Biochemist: The target is an epoxide hydrolase from Actinomycetes.

Target sequence: MLDEATRKELALEHCRRMTSGDVDHMLGLYTKDVRFEDPVGSVPMIGHDELRPHFQRAAEAKTVDVAGIPVAAQDGIHVAIPVAVYMNYLPLGPTLTKHGYLDKPTNPFQKRIKFDLTSIFRTGSHGLIEAVWVYWGKSDLSLLDPGEE

Starting minibinder: MDLLSNFTSEREMGIIVDFFFDIYDTPEDRKELERNAEAFLRNVKDPNSPAAQIARRLLERLRERR

Predicted starting complex, target first:
Amino acid sequence: MLDEATRKELALEHCRRMTSGDVDHMLGLYTKDVRFEDPVGSVPMIGHDELRPHFQRAAEAKTVDVAGIPVAAQDGIHVAIPVAVYMNYLPLGPTLTKHGYLDKPTNPFQKRIKFDLTSIFRTGSHGLIEAVWVYWGKSDLSLLDPGEE
Amino acid sequence: MDLLSNFTSEREMGIIVDFFFDIYDTPEDRKELERNAEAFLRNVKDPNSPAAQIARRLLERLRERR
Repeated sequence: MLDEATRKELALEHCRRMTSGDVDHMLGLYTKDVRFEDPVGSVPMIGHDELRPHFQRAAEAKTVDVAGIPVAAQDGIHVAIPVAVYMNYLPLGPTLTKHGYLDKPTNPFQKRIKFDLTSIFRTGSHGLIEAVWVYWGKSDLSLLDPGEE
Repeated sequence: MDLLSNFTSEREMGIIVDFFFDIYDTPEDRKELERNAEAFLRNVKDPNSPAAQIARRLLERLRERR
């Protein structure tokens, strides 16, 4: 069990490492058998080998996680955090547009994507994250002009 | 929904470029895409970025049918 302050700090550190683009540093937050479901309802990624390409794509898109205020569960295990996630439309945006989550941008080389999402983390052994649930749907995505925040 | 969450299999640049051609599927859209790709490449700071690689592949594909 981890106290509330430690779990909240872990959620904030997750946002900082995602923003840094350092994939190895990001993977260091997770247990070896971490379960990462993003978005909730999809097939989860299991373990570091499946997560590495996911985080590499996020880094390539210059992802920025703007952390909201984390909220701790009373169970000593879980923490939730609202996050505004920004990334370049490329390389991930075409997949989202193809599947109906985003409109076609006029200039895909200048657009950014915003996700208004919530992440829930389950903490495990040695203060590492053992599961992640990321909540977002079509209504939570938007296309932004360069410099919008 | 499984396709949207499985970004770990989407590193292949060819798949991303194919999606572009599904998305930009009219002559007008493709001409505008060509102009935007060319303009982007003229000013790009990192020629090895994913955006630069995508732009070059799009231009190659757009020019094959000429």

Structural biologist: Every structure and outcome here is a prediction, with no measured affinity behind it.

Biochemist: What's the verdict on the binder replacements p.Ser5Asn/p.Arg11Tyr/p.Asn36Phe?

Structural biologist: Neutral, with predicted binding about unchanged. Asn5 keeps serine's hydrogen bond to the target's Val43 backbone, while Tyr11 loses the link to target Arg57. Phe36 trades a hydrogen bond to target Thr106 for packing that extends to Phe109. Gains and losses may cancel, and the starting design stays.

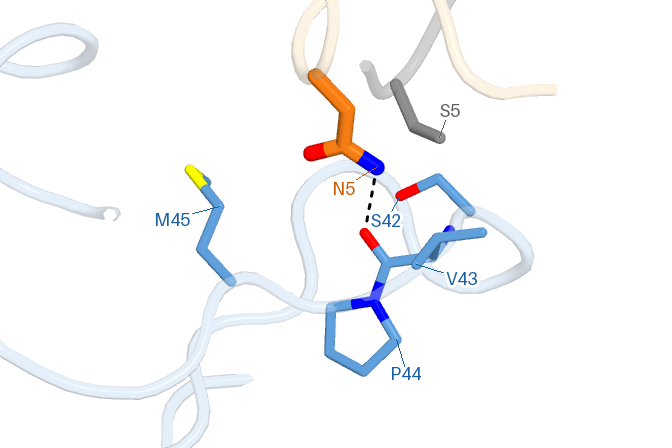
The p.Ser5Asn site near target Ser42 and Val43, old binder overlaid on the new pose, with the old side chain gray, the new orange and target residues blue. Only one of the repeated predictions is pictured each time, with dashes for its possible hydrogen bonds; the text counts only contacts that most of the models share.

Biochemist: Does p.Thr8Val/p.Phe19Gln/p.Asp29Glu make the starting design less effective?

Structural biologist: No, about equally effective in the prediction, so it isn't adopted. Val8 loses contact with target His54. Gln19 gives up phenylalanine's contact with target Lys98 but hydrogen-bonds to Thr95, perhaps compensating. The pose shifts, yet Glu29 preserves the salt bridge to target Lys104.

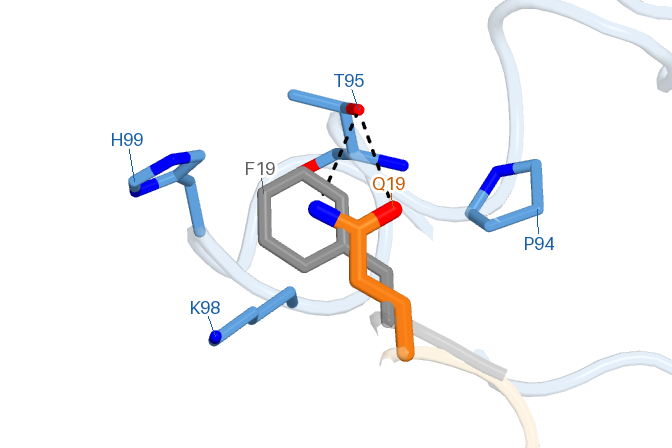
The p.Phe19Gln site beside target Pro94, Thr95 and Lys98.

Biochemist: Does p.Phe19Gln/p.Ile23Tyr/p.Pro50Lys bind less or more avidly than the best design so far?

Structural biologist: Less avidly, by prediction. Tyr23 gains hydrogen bonds to target Lys98 and Lys104 but leaves Pro94, which Gln19 now only grazes. Lys50 keeps proline's neighbours. In the shifted pose, binder Asp22 loses its salt bridge to target Lys98. The new hydrogen bonds apparently don't repay these losses.

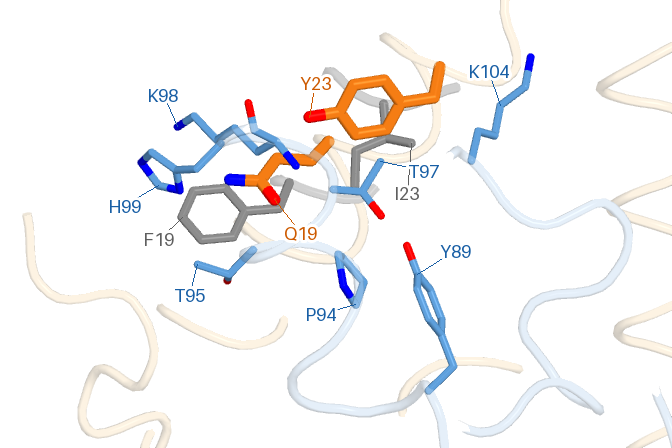
The p.Ile23Tyr/p.Phe19Gln sites with target Pro94, Thr97, Lys98 and Lys104.

Biochemist: Does p.Phe20Trp/p.Glu32Thr/p.Ala37Ile damage the interface?

Structural biologist: Yes, predicted binding suffers badly, and no reliable complex emerges. Binder Phe20 normally sits against target Leu90, Pro94 and Pro108, and Ala37 against Phe109, while Glu32 is marginal. Enlarging both packed residues may overfill the interface.

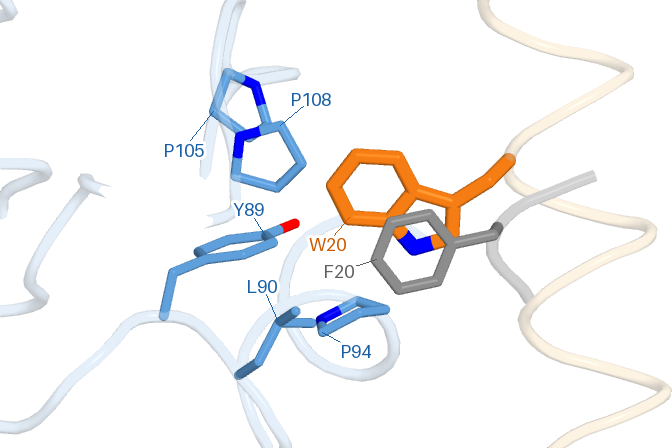
The p.Phe20Trp site among target Leu90, Pro94 and Pro108.

Biochemist: Should p.Arg11Asp/p.Ala37Val/p.Ala51Trp bind worse than the best design so far?

Structural biologist: Yes, it should bind far worse, with no dependable placement. Beforehand, binder Arg11 hydrogen-bonds through its backbone to target Arg57, and the alanines meet target Phe109 and Leu90. Branched valine or bulky tryptophan could crowd those close contacts.

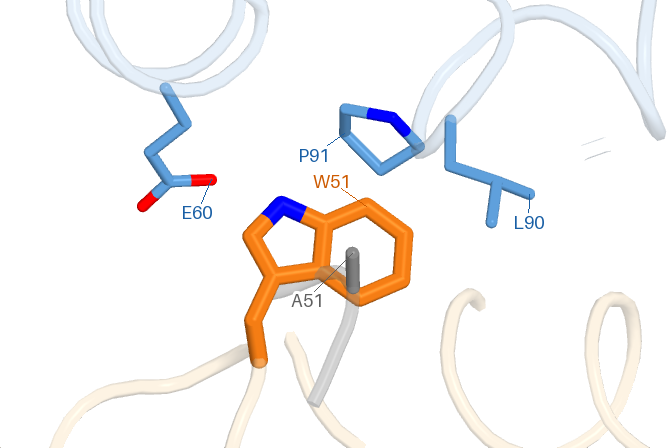
The p.Ala51Trp site near target Glu60, Leu90 and Pro91.

Biochemist: What's the verdict on p.Leu3Glu/p.Phe19Arg/p.Leu33Met?

Structural biologist: Unfavourable, with weaker predicted binding. Glu3 loses target His99, and Met33 leaves target Pro108. Arg19 keeps phenylalanine's partners but brings positive charge near target Lys98. The pose shifts, and a new salt bridge from binder Glu12 to target Arg57 seemingly can't offset the lost packing.

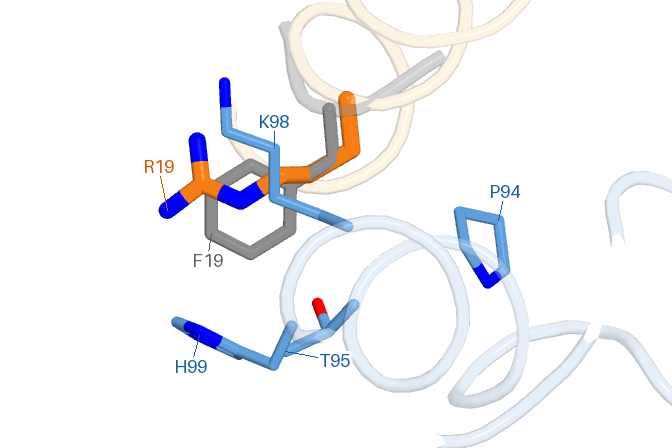
The p.Phe19Arg site beside target Pro94, Thr95 and Lys98.

Biochemist: Does p.Leu4Ala/p.Asn36Asp/p.Phe40His render the binder less effective?

Structural biologist: No, it's predicted to be more effective and becomes the best design so far. Ala4 releases target His99 and Tyr101, and in the shifted pose binder Leu3 reaches target Leu96 and Trp136. Asp36 exchanges the hydrogen bond to target Thr106 for contact with Phe109, which His40 also touches, as phenylalanine did. The rearrangement may help, but no single replacement can take credit.

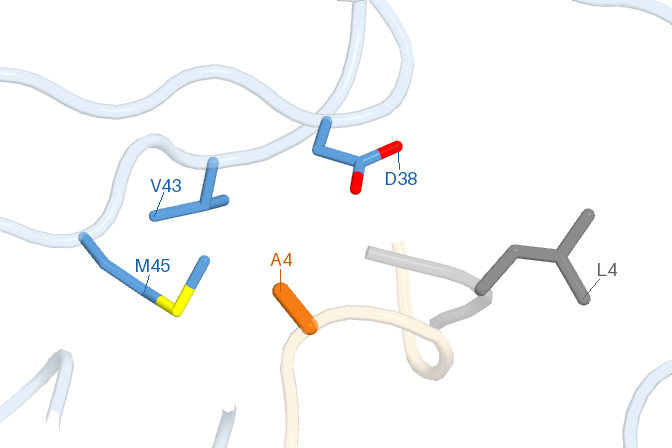
The p.Leu4Ala site near target Asp38, Val43 and Met45, old binder overlaid on the new pose.

Biochemist: Against that design, does p.Phe7Tyr/p.Tyr24Asp/p.Ala55Lys bind less or more avidly?

Structural biologist: Far less avidly, the prediction says, and its position is uncertain. Binder Phe7 had touched target Arg57 and Leu92. Tyr24 had lain against target Lys104 and Pro108 while hydrogen-bonding to the Pro105 backbone, a reach aspartate lacks. Lys55 also puts a long, charged chain where alanine met target Phe109.

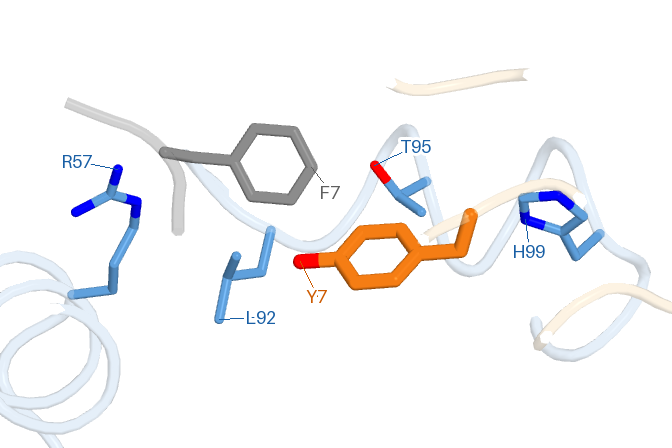
The p.Phe7Tyr site near target Arg57 and Leu92, overlaid on the earlier design's pose.

Biochemist: Does p.Met1Glu/p.Phe7Trp/p.Ala51Lys damage the interface?

Structural biologist: No, binding likely holds in the model, though the variant isn't kept. Glu1 and Trp7 lose their predecessors' contacts. Lys51 retains target Leu90, adds Asn88 and Phe109, and hydrogen-bonds to the Phe109 backbone. That may compensate, and suggests room for a slender, flexible side chain there.

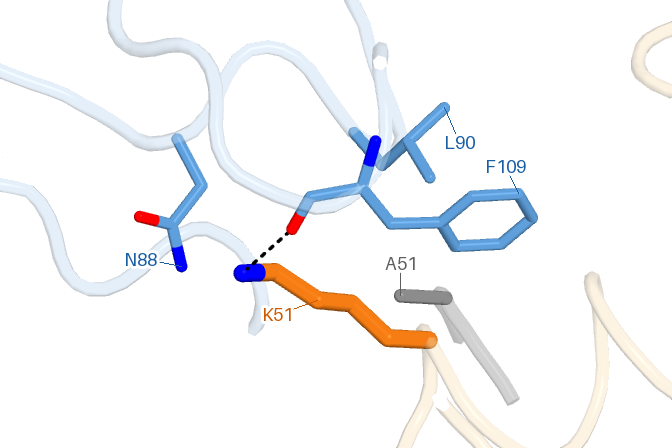
The p.Ala51Lys site with target Asn88, Leu90 and Phe109.

Biochemist: Should p.Glu12Ile/p.Phe19Lys/p.Leu58Pro bind worse than the best design so far?

Structural biologist: Yes, far worse by prediction. Ile12 can't keep the salt bridge to target Arg57, and Lys19 merely brushes target Pro94 and Thr95, where phenylalanine rested. Pro58 still meets target Phe109, but proline may distort the binder's third helix.

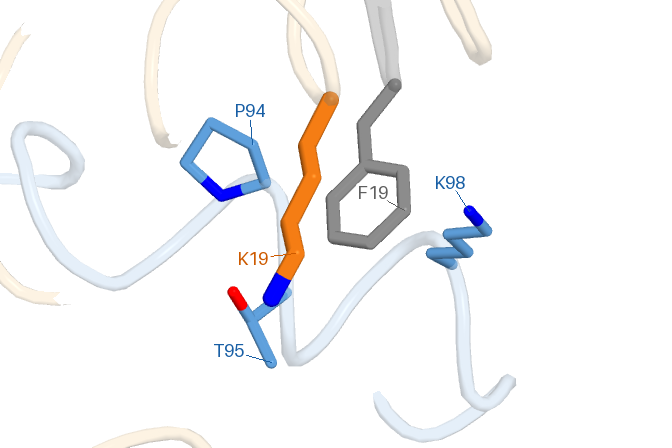
The p.Phe19Lys site beside target Pro94, Thr95 and Lys98.

Biochemist: What's the verdict on p.Phe7Trp/p.Ile23Leu/p.Tyr24Lys?

Structural biologist: Strongly unfavourable for predicted binding, with no trustworthy pose. Trp7 was tolerated earlier, so suspicion falls on the others. Leu23 reshapes a side chain that touched target Pro94, Thr97 and Lys104, and Lys24 replaces the ring against target Pro108 with a positive charge near Lys104.

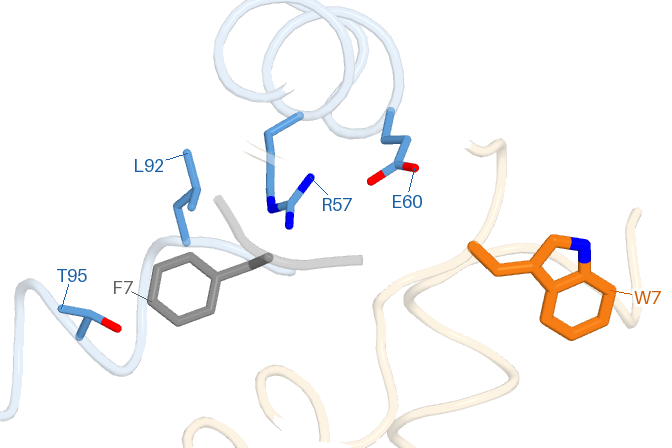
The p.Phe7Trp site near target Arg57 and Leu92, overlaid on the earlier design's pose.

Biochemist: Does p.Asp2Gln/p.Ala4Phe/p.Ala55Met make the binder less effective?

Structural biologist: Yes, less effective in the prediction. Gln2 stays unengaged, while Phe4 builds on alanine's glancing contacts to meet target Asp38, His54, Leu92 and Trp136. Met55 keeps target Phe109, but binder Pro50 loses target Pro91. The contacts don't clearly explain the decline, though extra bulk at 55 may contribute.

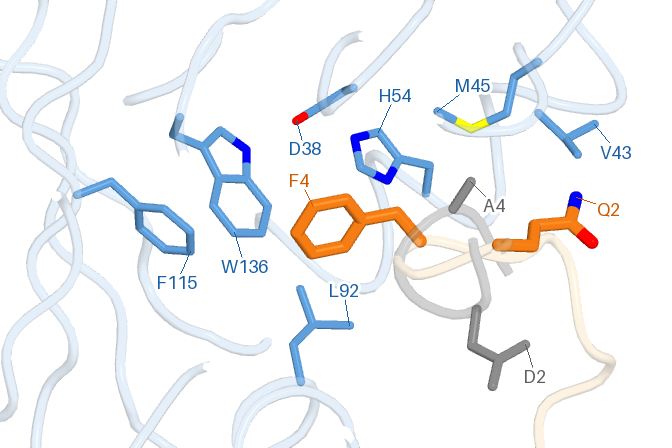
The p.Ala4Phe/p.Asp2Gln sites with target Asp38, His54, Leu92 and Trp136.

Biochemist: Does p.Asn6Leu/p.Ala37Pro bind less or more avidly?

Structural biologist: Far less avidly, as modelled, without a credible complex. Binder Asn6 had touched target Pro53, and Ala37 target Phe109. Proline lacks the backbone hydrogen a helix needs, so it may disrupt the binder's second helix at that contact.

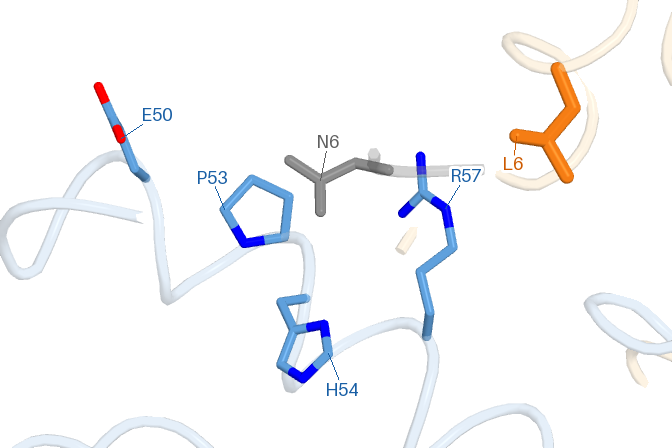
The p.Asn6Leu site near target Pro53 and His54, overlaid on the earlier design's pose.

Biochemist: Does p.Met1Asn/p.Phe7Gln/p.Pro50Ala damage the interface?

Structural biologist: No, it's predicted to benefit binding, and this becomes the best design so far. Asn1 loses target Tyr101, Gln7 loses target Arg57 and Leu92, and binder Leu3 disengages too. Ala50 keeps target Pro91 but not Glu60. The contacts don't explain the gain, but the binder's N-terminal packing looks dispensable.

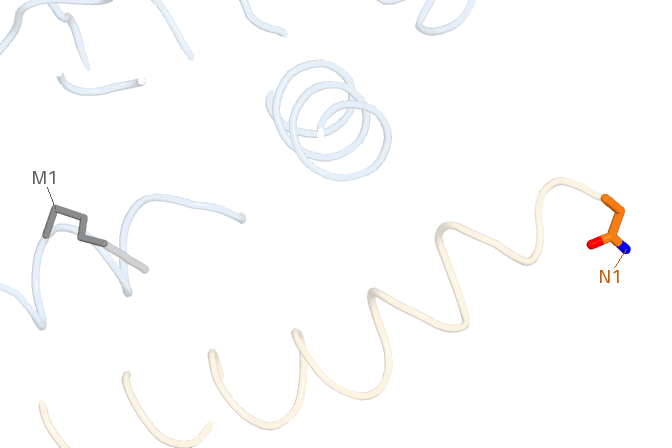
The p.Met1Asn site, old binder overlaid on the new pose, with no target residue near enough to draw.

Biochemist: Should p.Glu12Tyr/p.Ala37Phe bind worse than that design?

Structural biologist: Yes, it's expected to bind far worse and has no convincing placement. Tyr12 removes the charge that paired with target Arg57, and Phe37 puts a large ring where only a methyl group met target Phe109. Either could be responsible.

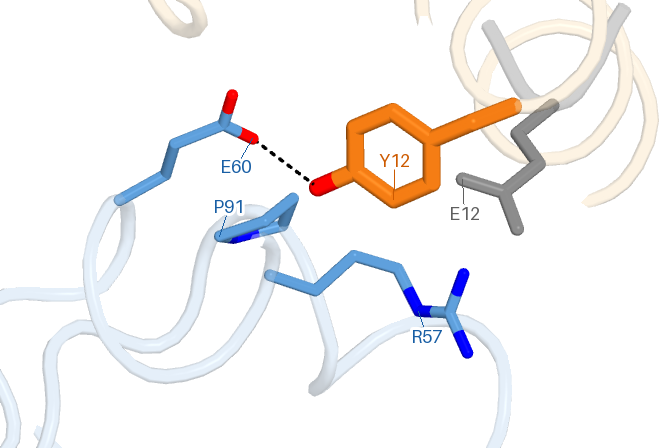
The p.Glu12Tyr site near target Arg57, Glu60 and Pro91.

Biochemist: What's the verdict on p.Phe20Val/p.Tyr24Arg/p.Asp36Ser?

Structural biologist: Very unfavourable for predicted binding, with the pose unresolved. Val20 may be too short to span target Leu90, Pro94 and Pro108, and Arg24 swaps the aromatic ring for a positive charge near target Lys104. Ser36 also shortens a residue that touched target Asn107 and Phe109.

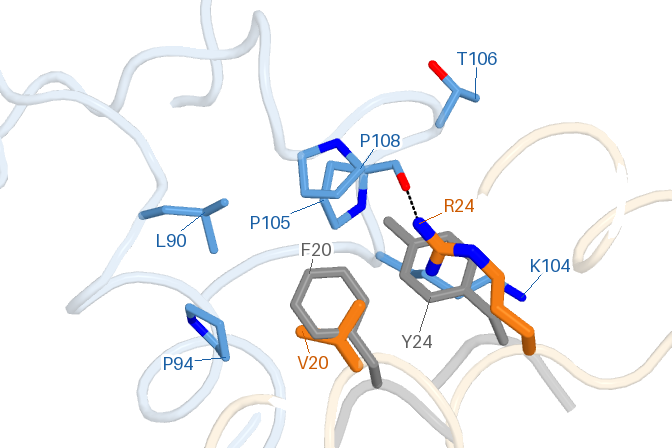
The p.Tyr24Arg/p.Phe20Val sites with target Leu90, Pro94, Lys104 and Pro108.

Biochemist: Does p.Phe20Met/p.Glu32Asn render the binder less effective?

Structural biologist: No, more effective by prediction, making it the best design so far. Met20 keeps phenylalanine's contacts with target Leu90, Pro94 and Pro108, and binder Ala50 gains target Glu60. Position 32 has no lasting contact before or after. Flexible methionine may fit this hydrophobic patch better, though its effect isn't isolated.

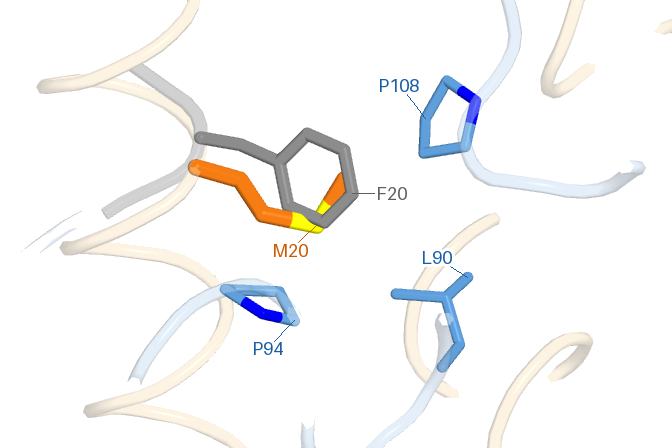
The p.Phe20Met site among target Leu90, Pro94 and Pro108.

Biochemist: Does p.Leu3Asp/p.Thr8Leu/p.Arg65Met bind less or more avidly than that?

Structural biologist: About equally avidly in the prediction, so it isn't carried forward. Binder positions 3 and 65 stay out of steady contact. Leu8 reaches target Pro91, which threonine didn't, but that apparently adds little.

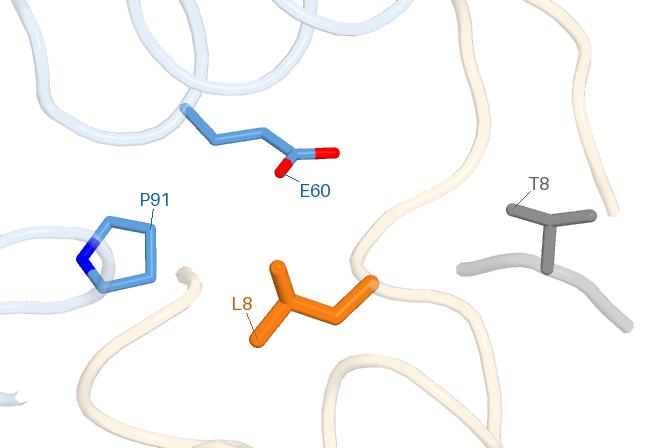
The p.Thr8Leu site near target Glu60 and Pro91, old binder overlaid on the new pose.

Biochemist: Does p.Asp22Glu/p.Asp36Pro/p.Ala50Asp damage the interface?

Structural biologist: Yes, predicted binding suffers. Glu22 keeps the salt bridge to target Lys98, but Pro36 loses target Phe109 and may strain its helix. Asp50 gains a backbone hydrogen bond to target Glu60 while bringing like charges together, which is probably costly.

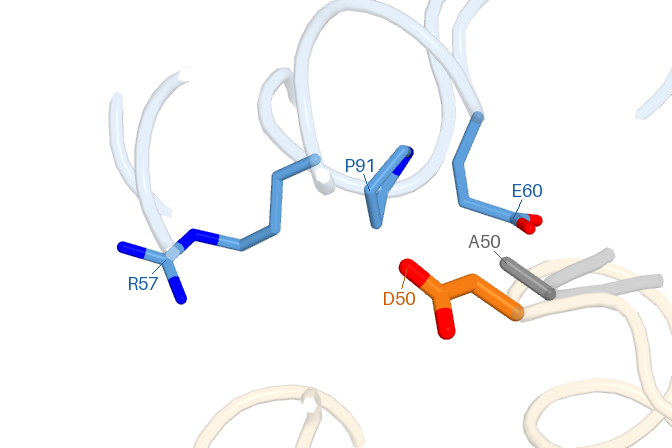
The p.Ala50Asp site near target Arg57, Glu60 and Pro91.

Biochemist: Which design is best overall?

Structural biologist: The one carrying p.Met1Asn/p.Leu4Ala/p.Phe7Gln/p.Phe20Met/p.Glu32Asn/p.Asn36Asp/p.Phe40His/p.Pro50Ala. It has a confidently modelled interface and is predicted to bind far better than the start.

Final sequence: NDLASNQTSEREMGIIVDFMFDIYDTPEDRKNLERDAEAHLRNVKDPNSAAAQIARRLLERLRERR

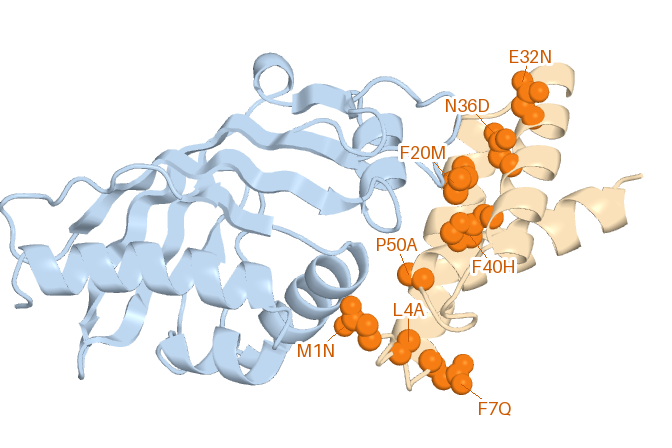
The whole final complex, target pale blue and binder pale orange, with side chains that differ from the start as orange spheres.

Biochemist: What does this target want from a binder?

Structural biologist: The predictions favor close, largely nonpolar cover of target Leu90, Pro91, Pro94, Pro108 and Phe109. Binder Ile16, Phe19, Met20, Ile23, Leu33 and Ile54 supply much of it, with Tyr24 adding a ring and a hydrogen bond. Around target Phe109, they favor alanine at binder positions 37 and 55, alongside Asp36, His40 and Leu58. Alanine suits 50 and 51, though 51 tolerates lysine. Acidic binder residues at 12, 22 and 29 pair with target Arg57, Lys98 and Lys104, while the binder's N-terminus needs no steady contact.

They disfavor enlarging binder positions 37 or 55, tryptophan or valine at 20, charge at 24 or 50, positive charge at 19, losing the acid at 12, and new prolines within helices. Because the replacements always come in combination, each of these preferences remains an inference.